# Antibody substitutions at an interface with carbonic anhydrase

The target, carbonic anhydrase: MFMNFVGFADVLSSWEKLLEGNKRFISGNLAKKDFSLEKRKELLKGQKPYAVVVGCSDSRVPPEIIFDQGLGDIFVIRVAGNVLDPVSLGSIEYAVEHLKTPLIVILGHTRCGAVQATIHSHGKAEGNLKAIVEKIMPAVANAKKVAKSEEDLLNKAIEENVKLQKEFMLKNSKIINKYVRANKVQIVMAIYDLETGEVKIIK

The starting Fv, numbered sequentially along each chain: VH: QVQLQQSGPGLVKPSGTLSLTCAVSGASINDFALWSWVRQSPGRGLEWIGGILLNDYPVYSPSLKSRVTMSVDQPKNQFSLHLTSVTAADTAVYYCARTTYKGTYWGQGTLVTVSS VL: DIQLTQSPSSLSVSVGDRVTITCRASQAIGNKLAWYQQKPGKAPKLLLYAASNLASGVPSRFSGSGSGTDFTLTISSLQPEDFATYYCQHYGNYLFFGGGTKVEIK

Here is the predicted structure of the unmutated complex.
Amino acid sequence: MFMNFVGFADVLSSWEKLLEGNKRFISGNLAKKDFSLEKRKELLKGQKPYAVVVGCSDSRVPPEIIFDQGLGDIFVIRVAGNVLDPVSLGSIEYAVEHLKTPLIVILGHTRCGAVQATIHSHGKAEGNLKAIVEKIMPAVANAKKVAKSEEDLLNKAIEENVKLQKEFMLKNSKIINKYVRANKVQIVMAIYDLETGEVKIIK
Amino acid sequence: QVQLQQSGPGLVKPSGTLSLTCAVSGASINDFALWSWVRQSPGRGLEWIGGILLNDYPVYSPSLKSRVTMSVDQPKNQFSLHLTSVTAADTAVYYCARTTYKGTYWGQGTLVTVSS
Amino acid sequence: DIQLTQSPSSLSVSVGDRVTITCRASQAIGNKLAWYQQKPGKAPKLLLYAASNLASGVPSRFSGSGSGTDFTLTISSLQPEDFATYYCQHYGNYLFFGGGTKVEIK
């Protein structure tokens, strides 16, 4: 693969576009988006999203809206609790390897229902919600070790879950791991605050 | 406004370790930026030593990577450079820098002299 | 690794002159090139990024062009404060600097 120009500049540019879009979203000063026939024809040639956003299915957290992005700008994966599995990893790998997308954002959010449900169910759920709860449960366990209240537990578990999904991605995807180790892709962990609208990086 | 304040000794003995720290104000070390060290000498001009993007894997210049270590101290909002086995060729003005898409903010520069 | 070759290494010029400095990359780098100005005893100052975009606060007499391997910095009418050393920089997987071009008073 000839990747002379995927690196720090591309990653920095990608993040600045998301950060600037989030600032526009918070202020209500949204950019006009190009939804014209001309734009759609341009995109027939292919897509070149500059970021992958892994977010929650929560209807209050639509990545294109909170980052103020248009058609073709970002590659979006959404699952309740922003959890990852082999199918979602496949989508990320497609973007990284085939589309050369330089940035992956794992985006949690405050008051996340899937995390809250995992705390209250004590790791038990019926049907296919079990799969989501099981993926979040280790994050809840880690958060309990340091939480100082029920509100603090939820907030800590939301952050731990984002970290857990980054760990899962790196352990279970040789492709993503390769690109990250080569500094051709960066993974950002972040939390969207439902009240303020702000997206903040976490470590 | 972002400010980068450098500290560290200006004199290092040959075969020793050059150590510098860059304290960041007006921005968080956790902000999405490339945090790097750059040096400048009369014979070499400007030379990028290495950088860290967030807390991910540091990248070092190929010519220096065997001798260089960089680290981030998140509680102190600082990042640091360590260059081992120094010789007179490592005498230079060392700068820390924060790079975003639109530009670079530089520290004040530190002259480090390698001499007996 | 990408090598950047600046030419000339120095210039003797007068106020009002048009100054052209070139930077050649050893392989194609798209538009991922910046230009810096440095005065003695000071940190470098960003002039241009992405080959041709003027940084905030930089006078319009500075312009840049090029893509791929060949890049040019132009000062349309040199001012007294423009006597300095100019560097090109590629920003990709690694950050590489050119050797510099010293612009001196004739």

All structures and outcomes here are computed predictions, and none was tested by experiment.

## The loops around the target's N-terminal helix

Scoring of VL G30L+G92V against the target placed its predicted binding below that of the starting design. VL Gly30 had made no lasting contact, but VL Gly92 had formed a main-chain hydrogen bond with target Phe8. A branched side chain might hinder so close an approach, although the variant could not be placed reliably enough to tell.

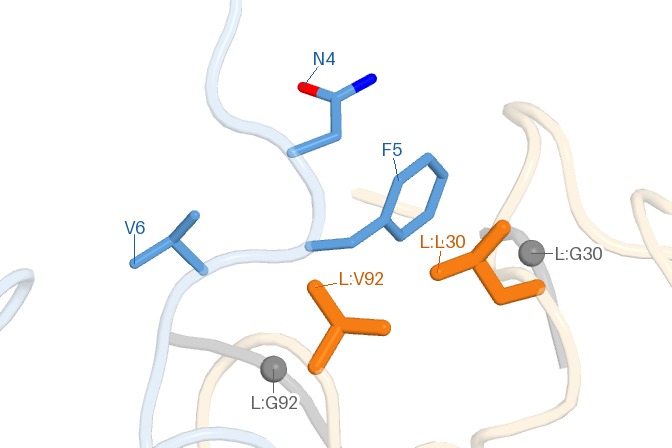
VL G30L+G92V overlaid on the earlier pose near target Asn4, Phe5 and Val6, with old side chains gray, new ones orange and target residues blue. These views use one predicted model apiece and draw its polar contacts as dashes; only those that persist from model to model count as bonds in the text.

The binder bearing VH Y101N + VL K32Q was predicted to perform like the starting design. VH Asn101 kept the tyrosine's contact with target Glu16 but lost Ser13, while VL Gln32 stayed against target Ala9 and gave up the salt bridge to Asp10. Neither lost contact appeared essential, and the starting design was kept.

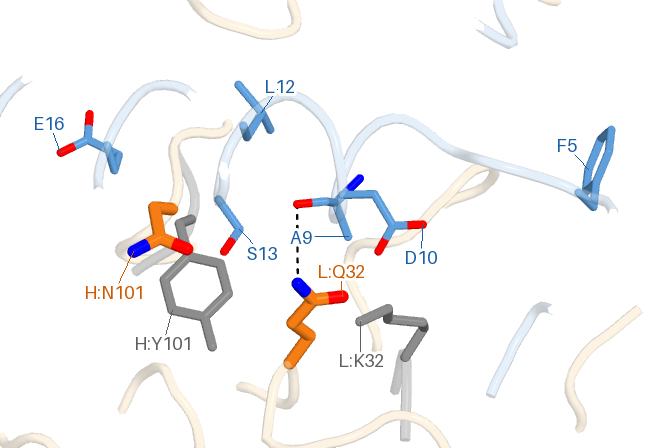
VH Y101N + VL K32Q with target Ala9, Asp10, Ser13 and Glu16.

When VH Y57H+T99I was modeled, the complex was greatly stabilized. VH Tyr57 had rested on target Val180 and Arg181, which the smaller histidine only grazed, and VH Ile99 brushed target Leu12 just as the threonine had. The gains lay elsewhere: VH Phe32 now reached target Gln186, and VH Leu54 met Gln186 and Val188. Perhaps the smaller ring let the loops settle against that target strand, though neither substitution was tried alone. Both were carried forward.

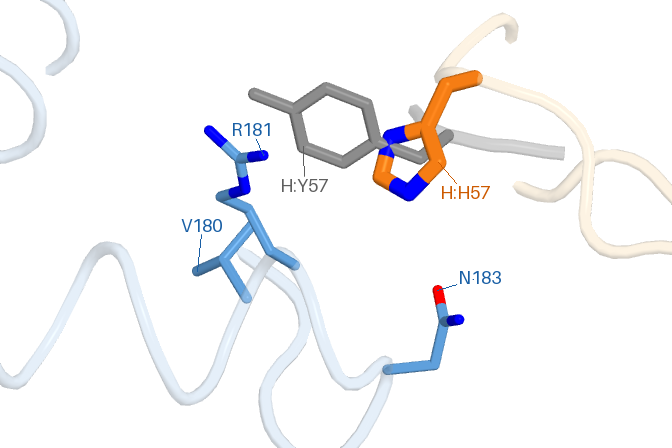
VH Y57H beside target Val180, Arg181 and Asn183.

What VH Y101K + VL N93I did to predicted binding was weaken it severely relative to the best design so far. VH Tyr101 had lain along target Leu12, Ser13 and Glu16, and VL Asn93 had sat loosely by target Val6 to Phe8, Ala182 and Asn183. No dependable pose emerged, so the loss of the ring could not be distinguished from a poor fit of the isoleucine.

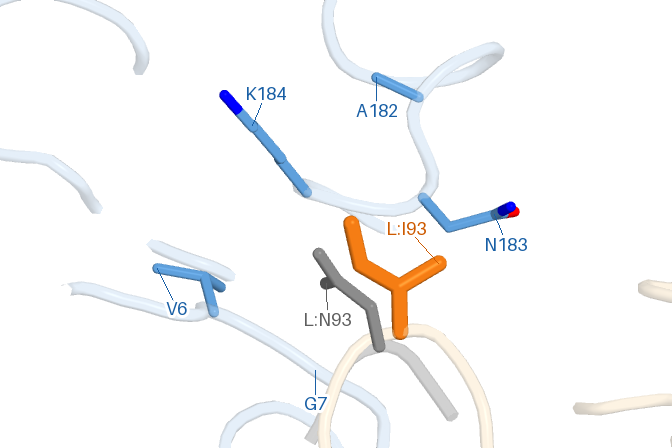
VL N93I among target Val6, Gly7, Ala182 and Asn183.

With the best design so far as the baseline, VH F32Y + VL G92D+L95I sharply lowered predicted affinity. VH Phe32 had occupied a largely hydrophobic patch including target Val11, Leu12, Trp15, Leu103, Val188 and Ile201, while VL Gly92 and Leu95 had engaged target Phe8. Burying a hydroxyl or crowding the glycine's hydrogen bond could each be costly, but there was no trustworthy structure in which to check.

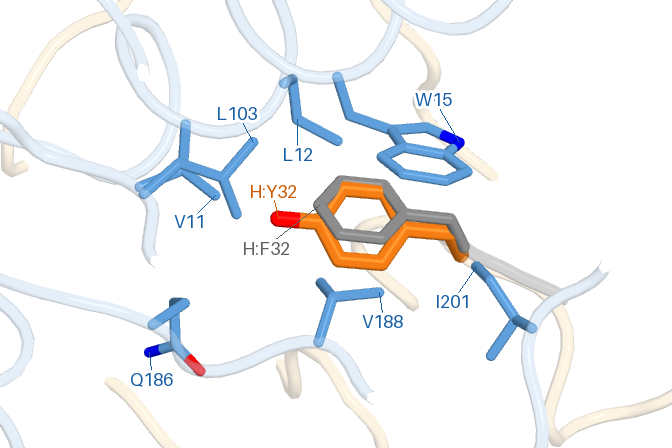
VH F32Y with target Val11, Leu12, Trp15, Val188 and Ile201.

Our model estimated that VH N30V + VL K32Q did not appreciably change binding. VH Val30 leaned on target Lys203 as the asparagine had. VL Gln32 traded the salt bridge with target Asp10 for a hydrogen bond and lost a bond to the target Phe5 backbone. A new main-chain bond between VL Tyr91 and target Ala9 may have helped to offset this.

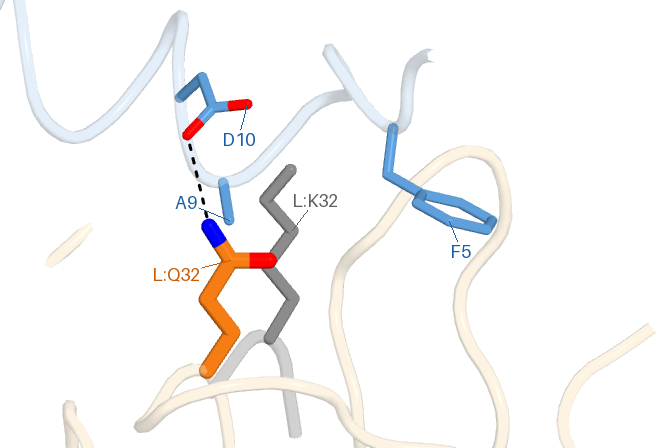
VL K32Q beside target Phe5, Ala9 and Asp10.

## Target Phe8 and the patch around Trp15

Scoring of VH D56E + VL N93I+L95R placed its predicted binding far below the best design so far. VH Asp56 had made a salt bridge with target Lys166 and a hydrogen bond with Gln186, and VL Leu95 had lain against target Phe8. The variant's placement was uncertain. A charged arginine may suit that nonpolar contact poorly, but VL N93I had now appeared in two heavy losses and was also suspect.

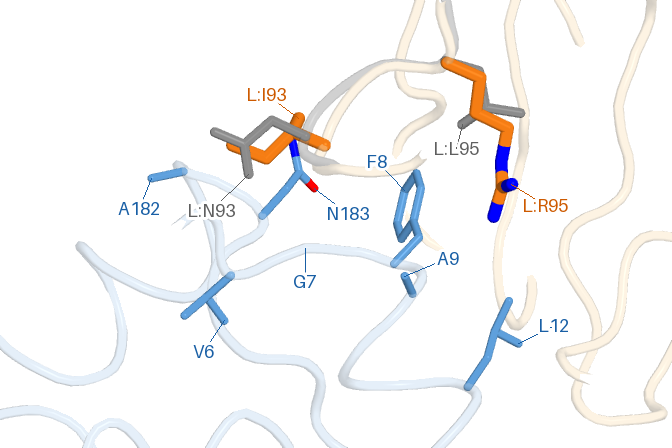
VL N93I+L95R with target Gly7, Phe8, Leu12 and Asn183.

The binder bearing VH L34V + VL L95F performed like the best design so far in the predictions. Both new side chains kept contact with target Phe8, and VH Val34 also reached target Leu12. VH His57 gained hydrogen bonds to target Asn183 and the Arg181 backbone, while VH Leu54 left target Val188 and Ile201. These hydrophobic exchanges seemed to redistribute contacts without net benefit.

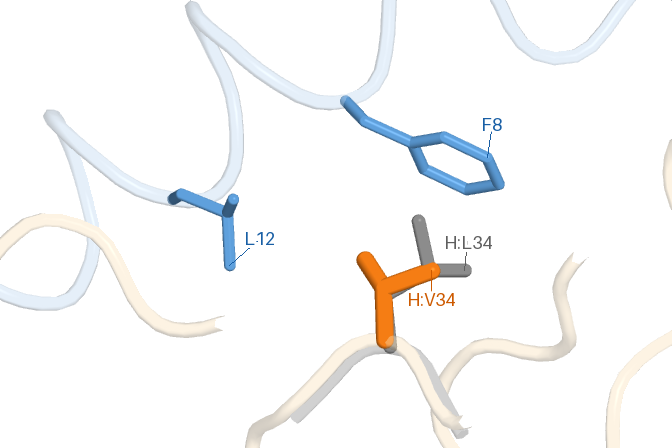
VH L34V next to target Phe8 and Leu12.

When VH I99T + VL Y91V+N93D was modeled, the stability of the complex was essentially unaffected. VL Val91 added target Phe8 to the tyrosine's contact with Ala9, and VL Asp93 formed a salt bridge with target Lys184. The restored VH Thr99 still only skimmed target Leu12. This suggested that VH Y57H had mattered more in the earlier gain, although the VL substitutions could have masked a cost of the reversion.

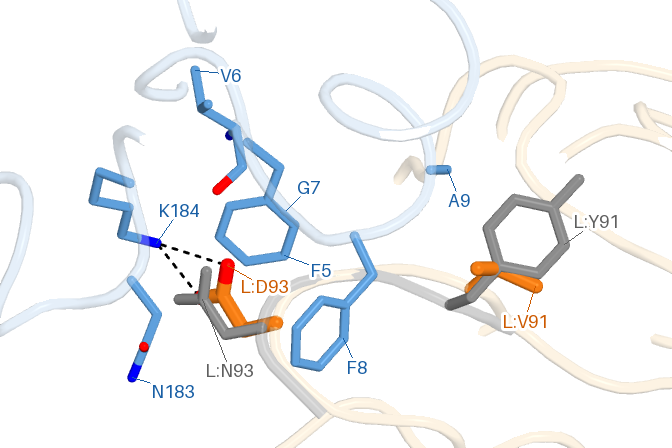
VL Y91V+N93D with target Phe8, Ala9 and Lys184.

The predicted effect of VH L34M+Y101A + VL L95F was to weaken binding. VH Met34 stayed on target Phe8, but VL Phe95 and the framework residue VH Trp48 came away from it. VH Ala101 lost target Ser13, and a new salt bridge from VH Lys102 to target Glu20 did not make up the difference. Since VL Phe95 had been tolerated alongside VH Val34, pairing it with the longer methionine may have crowded the site.

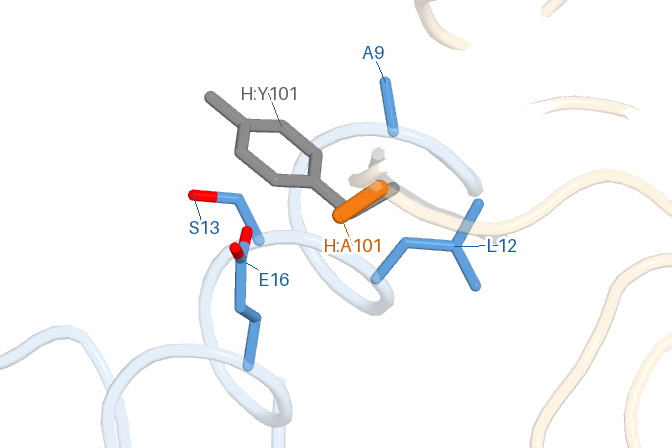
VH Y101A with target Ala9, Leu12, Ser13 and Glu16.

Measured against the best design so far, VH F32V + VL Y91L+N93S greatly raised predicted affinity. VL Leu91 contacted target Phe8 as well as Ala9, VL Ser93 stayed loosely beside target Val6 to Phe8, and VH Lys102 gained the salt bridge to target Glu20. Yet VH Val32 kept only target Trp15 from the phenylalanine's broad patch, and VH Asp56 lost its bond to target Gln186. The contacts did not readily explain so large a gain, as similar additions had appeared in variants that did not improve. All three substitutions were carried forward.

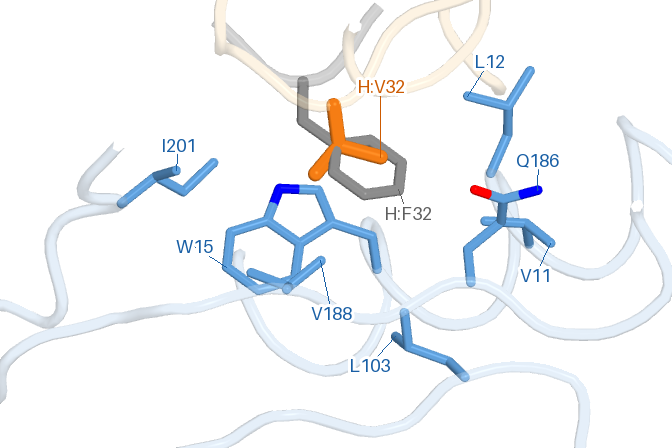
VH F32V with target Val11, Leu12, Trp15, Val188 and Ile201.

## The rim near target Asp10

Our model estimated that VH G103S + VL K32A left binding about level with the new best design so far. VH residue 103 made no sustained contact in either form. VL Ala32 lost the salt bridge to target Asp10 and scarcely reached Ala9, while VL Leu95 took over from VL Leu91 on target Phe8. The ion pair again looked dispensable, as is common where water competes for the charges.

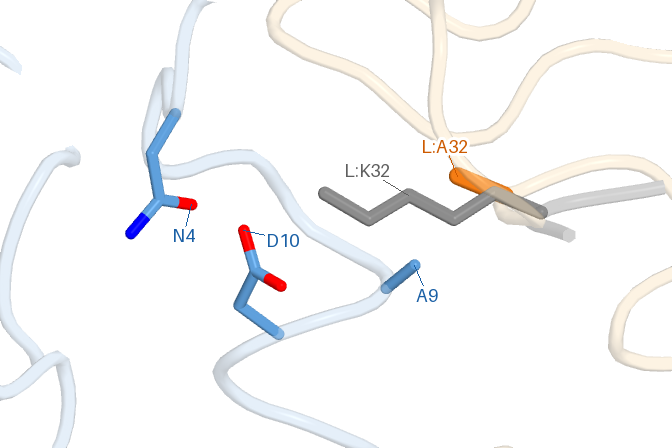
VL K32A near target Asn4, Ala9 and Asp10.

Scoring of VH N55S+T104V + VL K32A placed it level with the best design so far in predicted binding. Neither VH position engaged the target before or after. The salt bridge to target Asp10 disappeared again, and VL Ser93 picked up target Phe5, which supported the view that VL Lys32 contributed little.

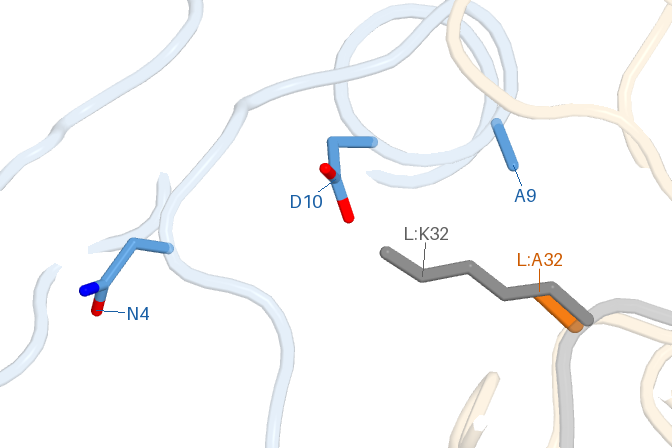
The VL K32A site with target Asn4, Ala9 and Asp10.

The binder bearing VH P58T + VL K32A+Y94L was predicted to underperform the best design so far by a wide margin. VL Ala32 had no steady partner, and VL Leu94 lost the tyrosine's glancing contact with target Phe8. VH residue 58 stayed off the target throughout. Because VL K32A had twice been tolerated, suspicion fell on the other two substitutions. The proline or the tyrosine may have supported a loop's shape, a role that target contacts would not reveal.

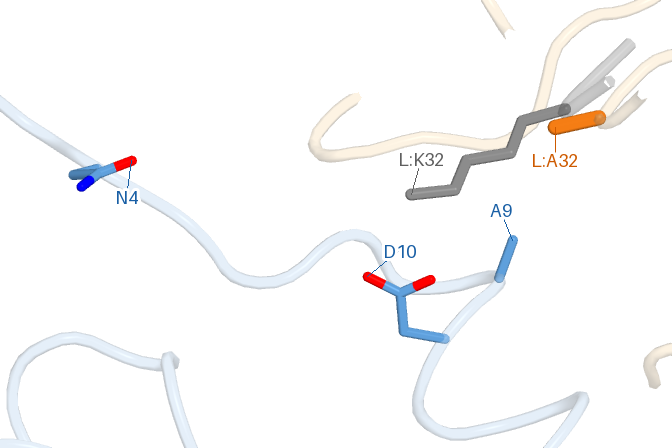
Target Asn4, Ala9 and Asp10 around VL K32A.

## The VH loops across the target's helix and strands

When VH D56Y+V59L+Y101M was modeled, the complex was strongly destabilized. The binder shifted on the target: VH Met101 met Ala9 instead of Leu12, Ser13 and Glu16, and VH Tyr56 lay on Lys203, whereas the aspartate had grazed Gln186. VH Leu59 kept target Phe8, but VH Trp48 lost it and VH Leu53 left target Val11. The new contacts seemed to come at the expense of the established fit.

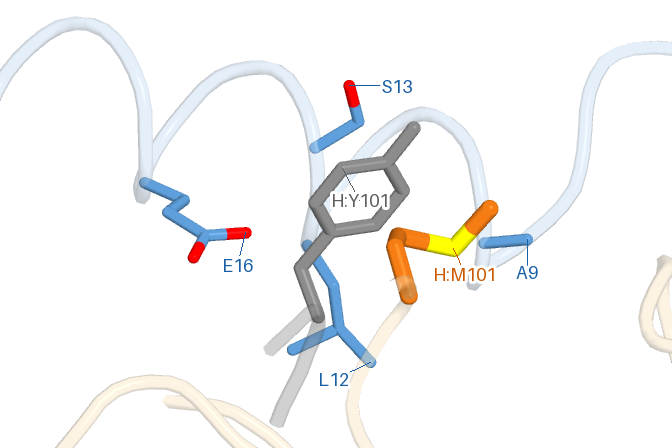
VH Y101M with target Ala9, Leu12, Ser13 and Glu16.

What VH V32T+K102R + VL Y94S did to computed binding was weaken it greatly. VH Thr32 stayed on target Trp15 and added a hydrogen bond to it, which may not have repaid the cost of a hydroxyl in nonpolar surroundings. VH Arg102 paired with target Glu16 rather than Glu20, and VH Tyr101 lost its contact with that Glu16. VL Ser94 still brushed target Phe8, but this was the second steep decline to involve replacing VL Tyr94.

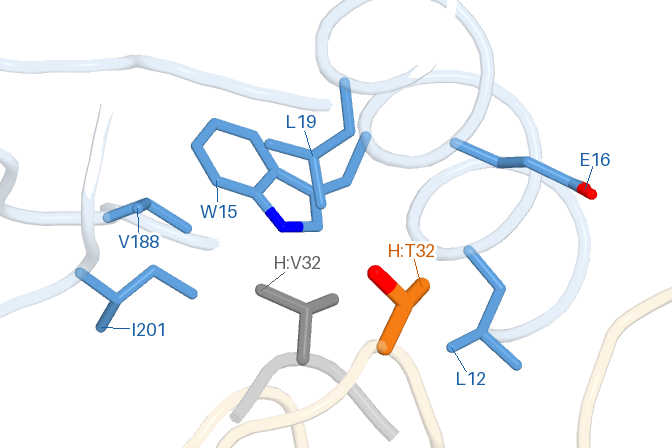
VH V32T among target Leu12, Trp15, Val188 and Ile201.

With the best design so far as the baseline, VH V32I+L54T kept predicted affinity about the same. VH Ile32 extended beyond target Trp15 to Val188 and Ile201, while VH Thr54 gave up the leucine's packing against target Gln186 and Val188. A hydrophobic gain in one loop may have balanced a loss in the other, and the variant was not adopted.

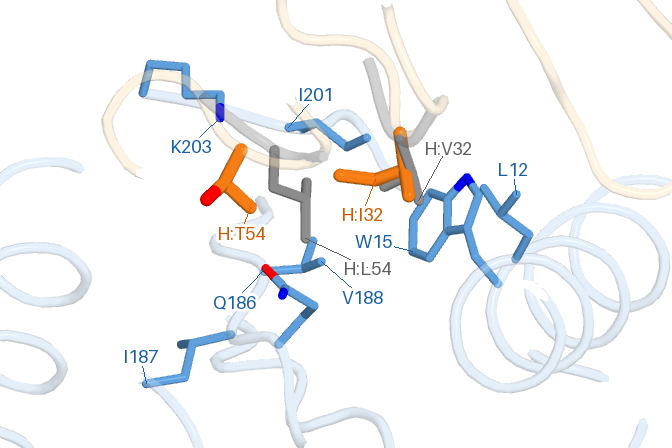
VH V32I+L54T with target Trp15, Gln186, Val188 and Ile201.

## The interface as a whole

The best design overall carried VH F32V+Y57H+T99I + VL Y91L+N93S. It was predicted to bind far better than the starting design, with a confidently modeled interface.

Its sequence: VH: QVQLQQSGPGLVKPSGTLSLTCAVSGASINDVALWSWVRQSPGRGLEWIGGILLNDHPVYSPSLKSRVTMSVDQPKNQFSLHLTSVTAADTAVYYCARITYKGTYWGQGTLVTVSS VL: DIQLTQSPSSLSVSVGDRVTITCRASQAIGNKLAWYQQKPGKAPKLLLYAASNLASGVPSRFSGSGSGTDFTLTISSLQPEDFATYYCQHLGSYLFFGGGTKVEIK

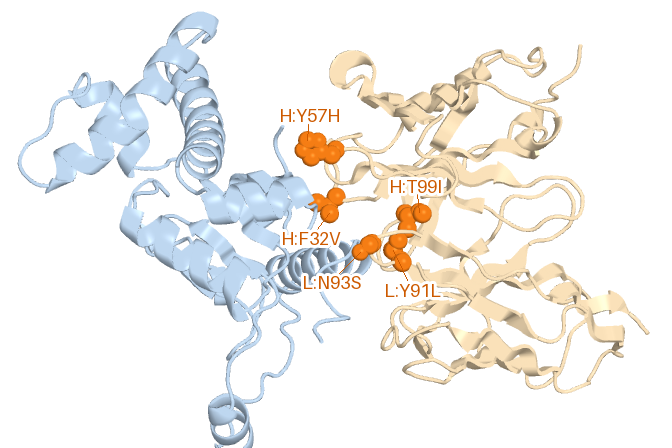
The final complex, with the target pale blue, the binder pale orange and side chains that differ from the start as orange spheres.

The predictions favored a hydrophobic enclosure for target Phe8, built from VH Leu34, Trp48, Leu53 and Val59 together with VL Leu91, and a glycine at VL 92 to bond with its backbone. They also favored a nonpolar residue at VH 32 against target Trp15, where valine sufficed, with VH Leu54 covering target Gln186 and Val188. Along the helix, VH Tyr101 lay over target Leu12, Ser13 and Glu16, and VH Lys102 paired with target Glu20. Smaller side chains at the edges, histidine at VH 57 and serine at VL 93, accompanied the large gains, whereas the salt bridge to target Asp10 appeared optional.

The cautions are less certain, because every variant combined substitutions. The predictions disfavored variants that replaced VL Gly92, VL Tyr94 or VH Pro58, put a hydroxyl at VH 32, or introduced isoleucine at VL 93 or arginine at VL 95. Both larger residues tried at VH 56 also came with predicted losses, as did every replacement of VH Tyr101 except asparagine. Overall, the models favored nonpolar side chains sized to fit around target Phe8 and Trp15 over added bulk or extra polar contacts.